Student: The target is a site-specific integrase from Alteromonadales: MDNSEGGTFCTVEALKLLPRLFLRPNELRCLKWQYIDFADRIIRIPAEEMKRSREHLVPLADQVIEHLKQIKEVTGYSKFVFPNSRDASKPISKNVMTNRLRDLGYSANVVSAHGFRSSASTILHEKGWNHEVIEAQLAHLTGTATSRAYNRSIYLIERRKMMQEWADYLFEISTFKL

The starting minibinder is: QLSKKELLKFQKILLAAWAKLANGTFKSKKEAQKALDKLLKANLPDDDDETKKFKKAIDDLIDLFFDS

Modelled complex:
């Protein structure tokens, strides 16, 4: 199989998913199939993969599940959702997912180093979503940074709804003018 | 120096551009460049420094989708 197409495929598919998952680029780049629970419609990311070193849950909208199923037909052979085209024991290169996206945000000055996550947070606040629900999904330590009350599942019902509405919104703006 | 209102406007345009690219709206880089340039001109008519930086960022985003 053509390794060049595999790498290009993975890079483009990661870019398509980035606005839908509220993950940092490096977290998305390093996703493994074992983290994805299609039956429960959730990604469970272990603590060692997160910037904050805490387990994180990502509810999956309908559009994301269908997209992940399509990706799996191509990369399901690997432990990584986005395997490196030259070495399947590694994910795709940091250059696109961390350096290019970081520079994009820096260049625009309107997008933070986390870029899309800041934009998504702002828009969800404008749409009236509860601040604590948004912060929980961004893996920010909401109100309990030093507390033993940490709960990866905090607001999970609301987060499932929010992530679905977000995916619906992204579809809406992709097909209609601003 | 962007106001909060101006920042939100840029963020919404960026998100729309990204969503259109992600949804496969454009079949080629040239098609994406044309369509998104038209969108930017209609929504960001001024050529101040912040708008120029943002238009550059949209060009870079197109490149990521088509040149990666």
């Amino acid at each position: 199989m053509d390794n060049s197409e595999g790498g290009t495929f993975c890079t483009v598919e990661a870019l398509k998913l980035l606005p839908r998952l509220f993950l940092r680029p490096n977290e998305l780049r390093c996703l493994k199939w074992q983290y994805i629970d299609f039956a429960d419609r959730i990604i469970r990311i272990p603590a060692e993969e997160m910037k904050r070193s805490r387990e994180h849950l990502v509810p999956l909208a309908d559009q994301v599940i269908e997209h992940l199923k399509q990706i799996k037909e191509v990369t399901g052979y690997s432990k990584f959702v986005f395997p490196n085209s030259r070495d399947a024991s590694k994910p795709i290169s940091k250059n696109v997912m961390t350096n290019r996206l970081r520079d994009l945000g820096y260049s625009a000055n309107v997008v933070s180093a986390h870029g899309f996550r800041s934009s998504a947070s702002t828009i969800l606040h404008e749409k009236g979503w509860n601040h604590e629900v948004i912060e929980a999904q961004l893996a920010h330590l909401t109100g309990t940074a030093t507390s033993r009350a940490y709960n990866r599942s905090i607001y999970l019902i609301e987060r499932r709804k929010m992530m679905q509405e977000w995916a619906d919104y992204l579809f809406e703006i992709s097909t209609f003018k601003l | 120096q962007l106001s909060k209102k101006e920042l939100l406007k840029f963020q919404k345009i960026l998100l729309a551009a990204w969503a259109k690219l992600a949804n496969g709206t454009f079949k080629s880089k040239k098609e994406a460049q044309k369509a998104l340039d038209k969108l930017l001109k209609a929504n960001l008519p001024d050529d101040d420094d912040e708008t120029k930086k943002f238009k550059k960022a949209i060009d870079d985003l197109i490149d990521l989708f088509f040149d990666s």

All structures and outcomes here are computed predictions, not laboratory measurements.

The binder's Trp18 hydrogen-bonds to the target's Leu15 backbone and contacts its Leu18, Pro19 and Leu101, while binder Phe65 touches target Leu15. Does Trp18Leu/Phe65Tyr reduce predicted affinity?

Tutor: Yes, sharply. The new leucine touches target Phe116, and the tyrosine meets target Val12 and Lys16. Leucine lacks tryptophan's broad ring and hydrogen-bond donor, a likely cost, though Phe65Tyr may contribute.

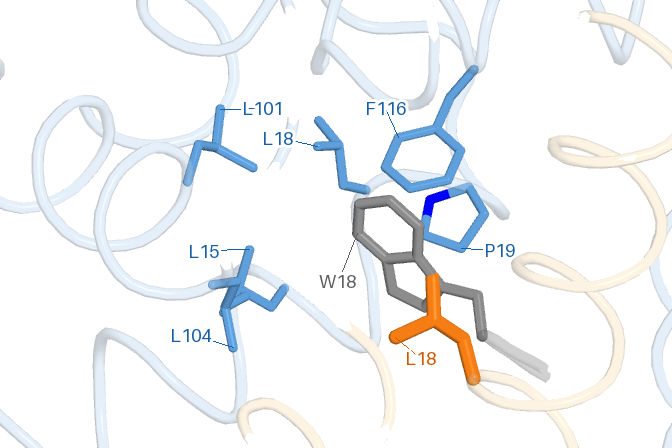
Trp18Leu near target Leu15, Pro19 and Phe116, with the old side chain gray, the new one orange and target residues blue. Throughout, dashed lines are the polar contacts of just the one model drawn; the discussion ignores those that don't recur across predictions.

Student: Binder Ile13 rests against target Leu178. What happens to binding with Ile13Val?

Tutor: It likely stays put. The shorter valine only grazes Leu178, so that contact seems dispensable.

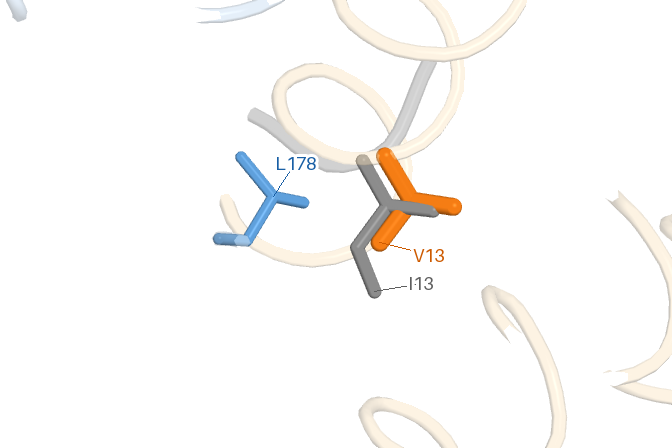
Ile13Val beside target Leu178.

Student: Does Trp18Met, replacing that same hydrogen-bonding ring, bind less well than the running best?

Tutor: Yes, less well in the model. Methionine touches target Leu15 and Phe116 but loses the hydrogen bond and the other ring contacts. Hydrophobicity alone apparently isn't enough here.

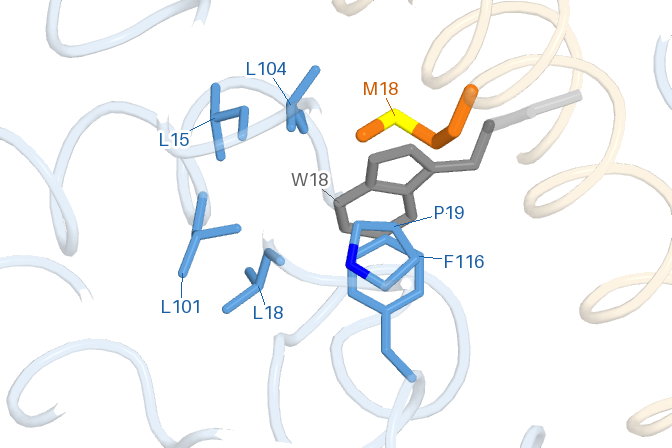
Trp18Met near target Leu15, Pro19 and Phe116.

Student: The binder's terminal Ser68 touches target Thr11. Does Ser68Arg reduce affinity?

Tutor: No, predicted affinity holds. Arginine merely brushes target Ser4, suggesting that this end contributes little.

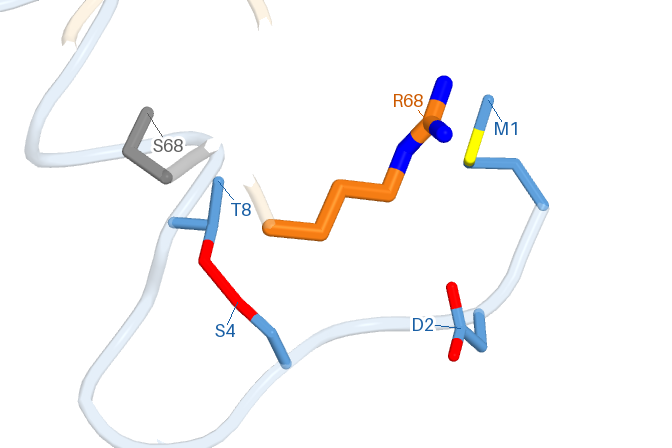
Ser68Arg near target Ser4 and Thr8, with the old binder overlaid on the new pose.

Student: Binder Leu8 contacts target Glu126, Ala22 contacts target Lys16, and Lys53 skims target Ser107. What happens with Leu8Ile/Ala22Ser/Lys53Gly?

Tutor: Binding likely stays put. Ile8 meets target Thr122, Ser22 keeps Lys16, and Gly53 grazes target Tyr106. The first two changes are modest, and the lysine probably offered little.

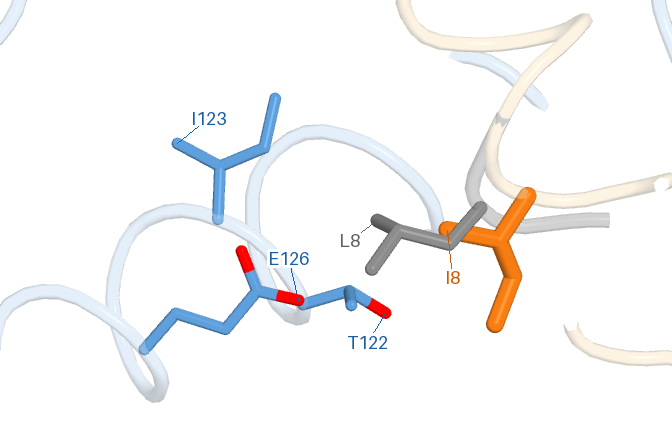
Leu8Ile near target Thr122, Ile123 and Glu126.

Student: Binder Leu7 lies against target Val110, and Ala16 against target Leu178. Does Leu7Arg/Ala16Gln bind less well?

Tutor: No, it is predicted to bind better and becomes the running best. Arg7 finds no stable partner, and Gln16 lightly touches target Ile173, Phe176 and Leu178. Binder Lys20 and Phe26 gain contact with Leu178, so the target's tail may fit better, but neither change can be credited alone.

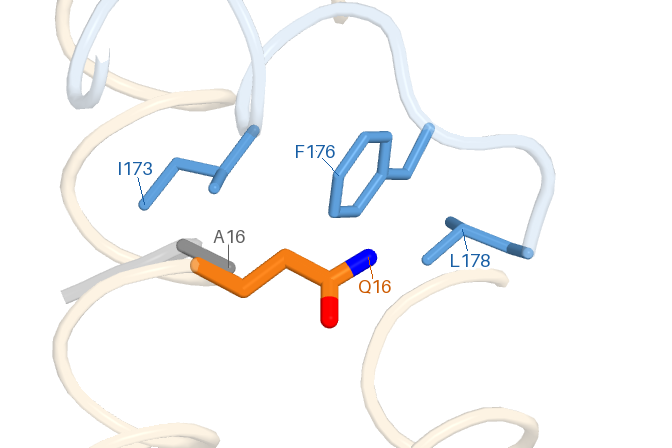
Ala16Gln near target Ile173, Phe176 and Leu178.

Student: Binder Lys20 hydrogen-bonds to the backbone of target Ser174 and Phe176 and touches Leu178; binder Asn23 touches Ser174. Does Lys20Asn/Asn23His reduce affinity?

Tutor: No, the prediction is about level. Asn20 retains the Phe176 bond, and His23 contacts target Phe171 and Ser174. These polar replacements seem adequate substitutes.

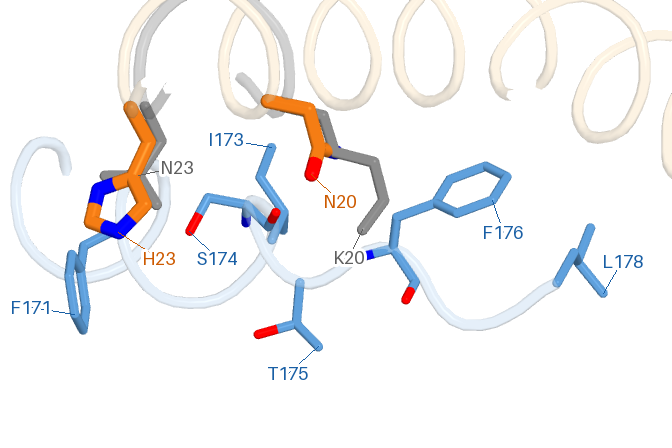
Lys20Asn/Asn23His near target Phe171, Ser174 and Phe176.

Student: Binder Leu8 now touches target Thr122, and Ala19 touches target Ile173 and Ser174. What happens with Leu8Val/Ala19Arg?

Tutor: Binding likely holds steady. Val8 keeps Thr122. Arg19 adds contact with target Leu170 and a hydrogen bond to the target's Lys16 backbone, but approaches target Arg20, where charge repulsion may cancel the gains.

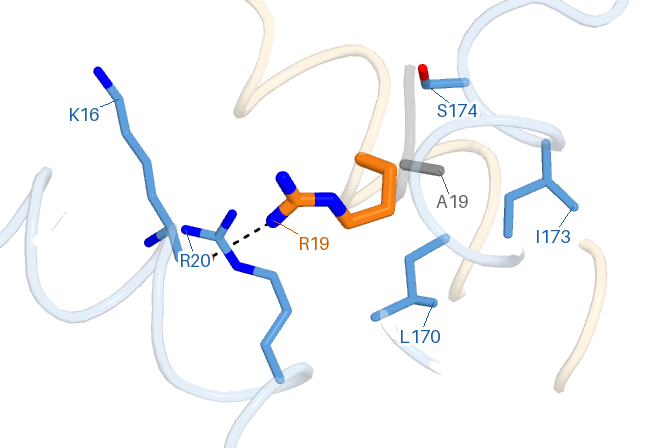
Ala19Arg near target Lys16, Arg20 and Leu170.

Student: Binder Gln16 brushes the target's tail, and Lys20 bonds to its backbone. Does Gln16Ser/Lys20Val bind less well?

Tutor: No, about as well in the model. Ser16 grazes target Ile173, and Val20 touches target Ser174 without hydrogen bonding, so lysine's bonds appear optional.

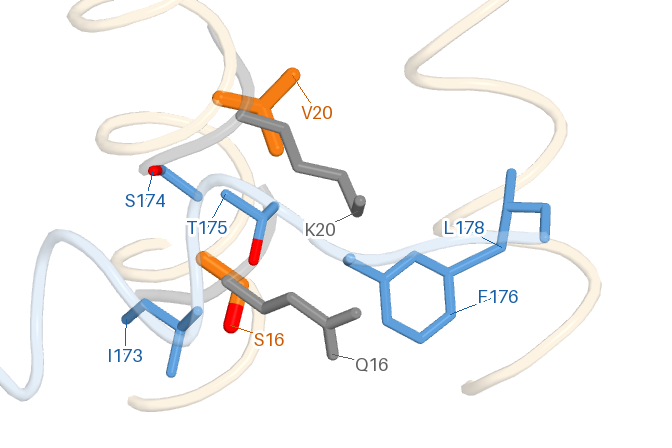
Gln16Ser/Lys20Val near target Ile173, Ser174 and Phe176.

Student: Binder Ala22 sits against target Lys16. Does Ala22Gly reduce affinity?

Tutor: No, it raises predicted affinity and is carried forward. Glycine hardly touches Lys16, while binder Gln16 settles against target Ile173 and Trp18's contacts shift. Glycine usually destabilizes helices, but removing the methyl may let this one seat better.

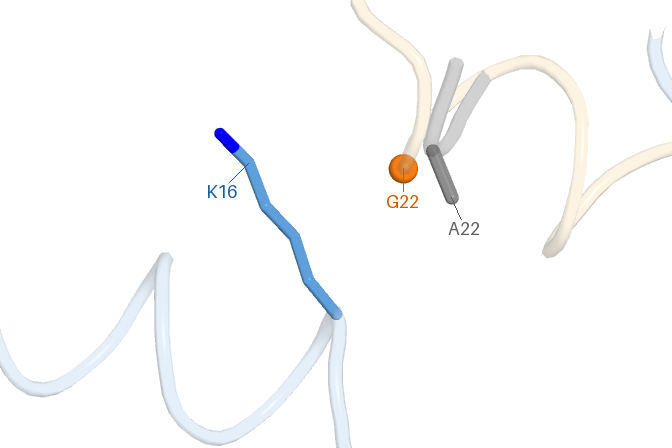
Ala22Gly beside target Lys16.

Student: Binder Ala19 touches target Ser174, Gly22 is near target Lys16, and Ser68 touches target Thr11. What happens with Ala19Leu/Gly22Arg/Ser68Leu?

Tutor: Binding likely falls steeply. The model cannot place the binder reliably, so contacts offer no explanation. Arg22 might crowd or repel Lys16, but no change is isolated.

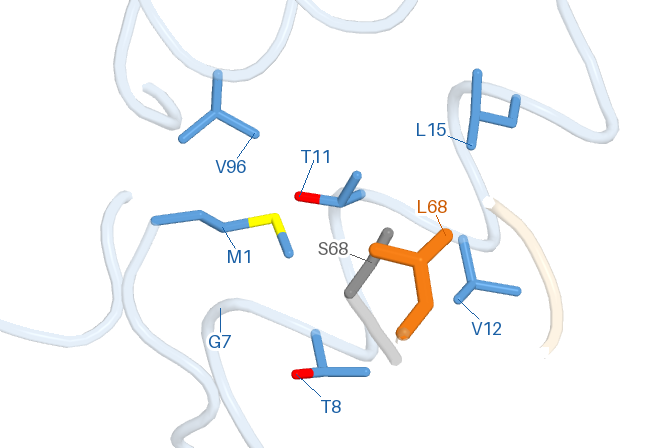
Ser68Leu near target Thr8, Thr11 and Val12.

Student: Binder Ala19 still touches target Ser174, Phe54 has no stable target partner, and Ala57 skims target Leu104. Does Ala19Leu/Phe54Val/Ala57Leu bind less well?

Tutor: Yes, predicted binding drops. Leu19 contacts target Leu170, Ile173 and Ser174, and Val54 finds no partner. Leu57 meets Leu104, which binder Leu61 loses. Shrinking Phe54 might disturb the binder's own packing; crowding at 19 alone is doubtful, since arginine was tolerated.

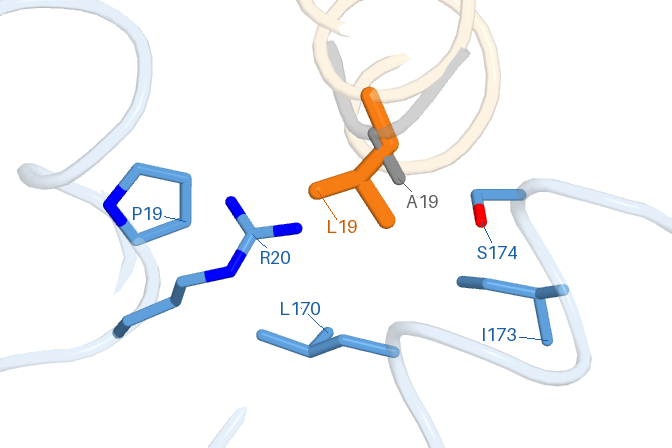
Ala19Leu near target Leu170, Ile173 and Ser174.

Student: Gly24, in a binder loop, makes no lasting target contact. Does Gly24Arg reduce affinity?

Tutor: No, the prediction scarcely moves. Arginine just reaches target Ser174 and probably remains mostly in solvent.

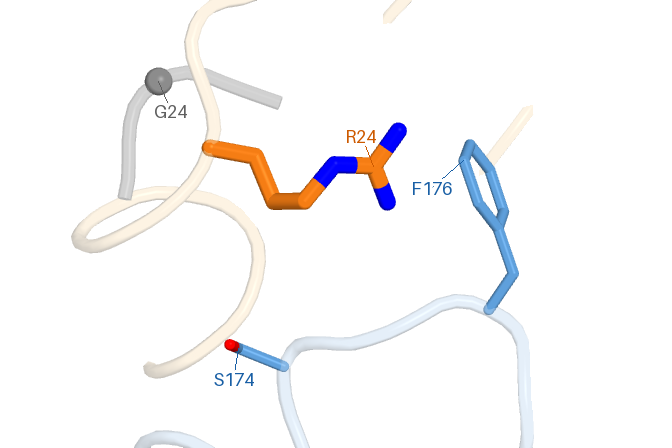
Gly24Arg near target Ser174 and Phe176.

Student: Binder Lys20 bonds to the tail's backbone, Asn23 hydrogen-bonds to target Ser174, and Asn43 has no steady partner. What happens with Lys20Met/Asn23Asp/Asn43Lys?

Tutor: Binding likely goes up, making this mutant the running best. Met20 lies against target Ser174 and Phe176, Asp23 forms a salt bridge with target Arg20, and Lys43 stays unengaged. Binder Gln16 also bonds to the target's Ile173 backbone. Nonpolar contact and charge pairing could both help, but their shares are unknown.

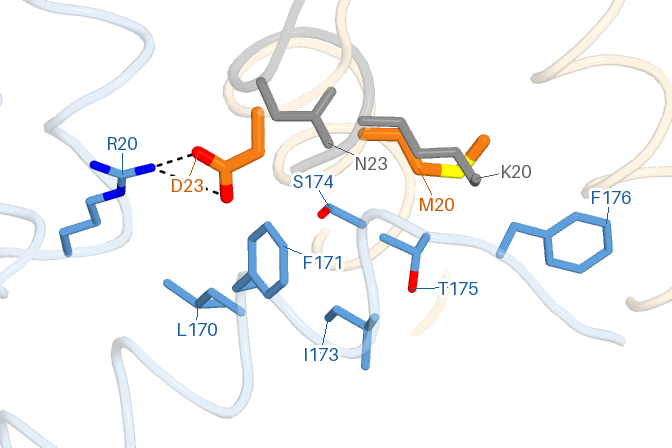
Lys20Met/Asn23Asp near target Arg20, Ser174 and Phe176.

Student: Binder Lys12 touches target Ile123 and pairs with Glu126, Trp18 occupies its hydrophobic site, and Gly22 skims target Lys16. Does Lys12Tyr/Trp18Asn/Gly22Trp bind less well?

Tutor: Yes, far less well in the model. Tyr12 touches target Ser119 and Ile123 without the salt bridge. Asn18 hydrogen-bonds to the target's Leu15 backbone and Arg20 but gives up most nonpolar contacts. Trp22 spreads across target Lys16, Leu17, Arg20, Gln63 and His67, evidently without compensating. Given Trp18Met, losing the ring is a likely contributor.

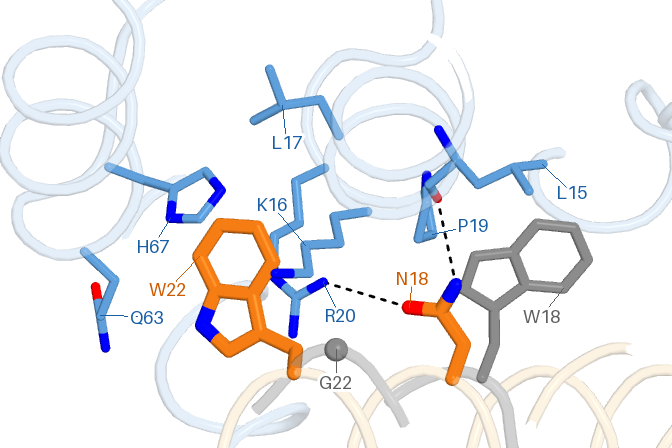
Trp18Asn/Gly22Trp near target Leu15, Lys16 and Arg20.

Student: Binder Asp23 pairs with target Arg20, Glu50 hydrogen-bonds to target Asn109, and Asp59 has no steady partner. Does Asp23Asn/Glu50Asp/Asp59Arg reduce affinity?

Tutor: No, predicted affinity stays about the same. Asn23 hydrogen-bonds to target Ser174 instead, while Asp50 and Arg59 make no lasting contact. Neither lost interaction looks essential.

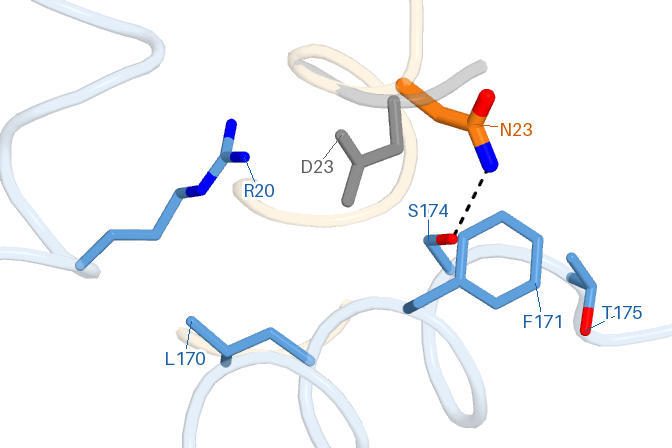
Asp23Asn near target Arg20 and Ser174.

Student: Which design is best overall?

Tutor: Leu7Arg/Ala16Gln/Lys20Met/Ala22Gly/Asn23Asp/Asn43Lys, predicted to bind far better than the start: QLSKKERLKFQKILLQAWAMLGDGTFKSKKEAQKALDKLLKAKLPDDDDETKKFKKAIDDLIDLFFDS

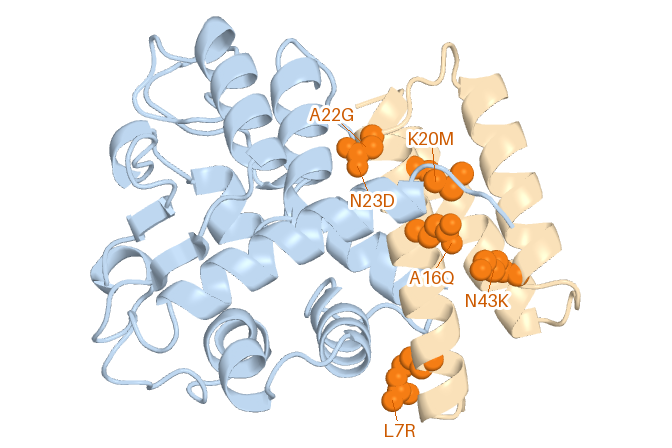
The final complex, target pale blue and binder pale orange, with side chains that differ from the start as orange spheres.

Student: What does this target want from a binder?

Tutor: The predictions favor a first helix with a hydrophobic face. Tryptophan at binder position 18 has the strongest support, bonding to the target's Leu15 backbone amid its Leu18, Pro19, Leu101, Leu104 and Phe116. Binder Leu15 against target Phe116, Trp166, Leu170 and Ile173, and binder Phe10 and Leu14 against target Val110 and Val111, extend that face, though none was varied.

At the edges, the predictions favor glycine at binder 22 and accept various side chains at 8, 20 and 23. Binder Gln16, Met20 and Asp23 suit the target's tail and Arg20, but each arrived with other changes.

Avoid replacing Trp18 with smaller residues. Be wary, too, of bulk at 22, leucine at 19, or losing binder Lys12's salt bridge to target Glu126, although these appeared only in combined mutants predicted to bind worse.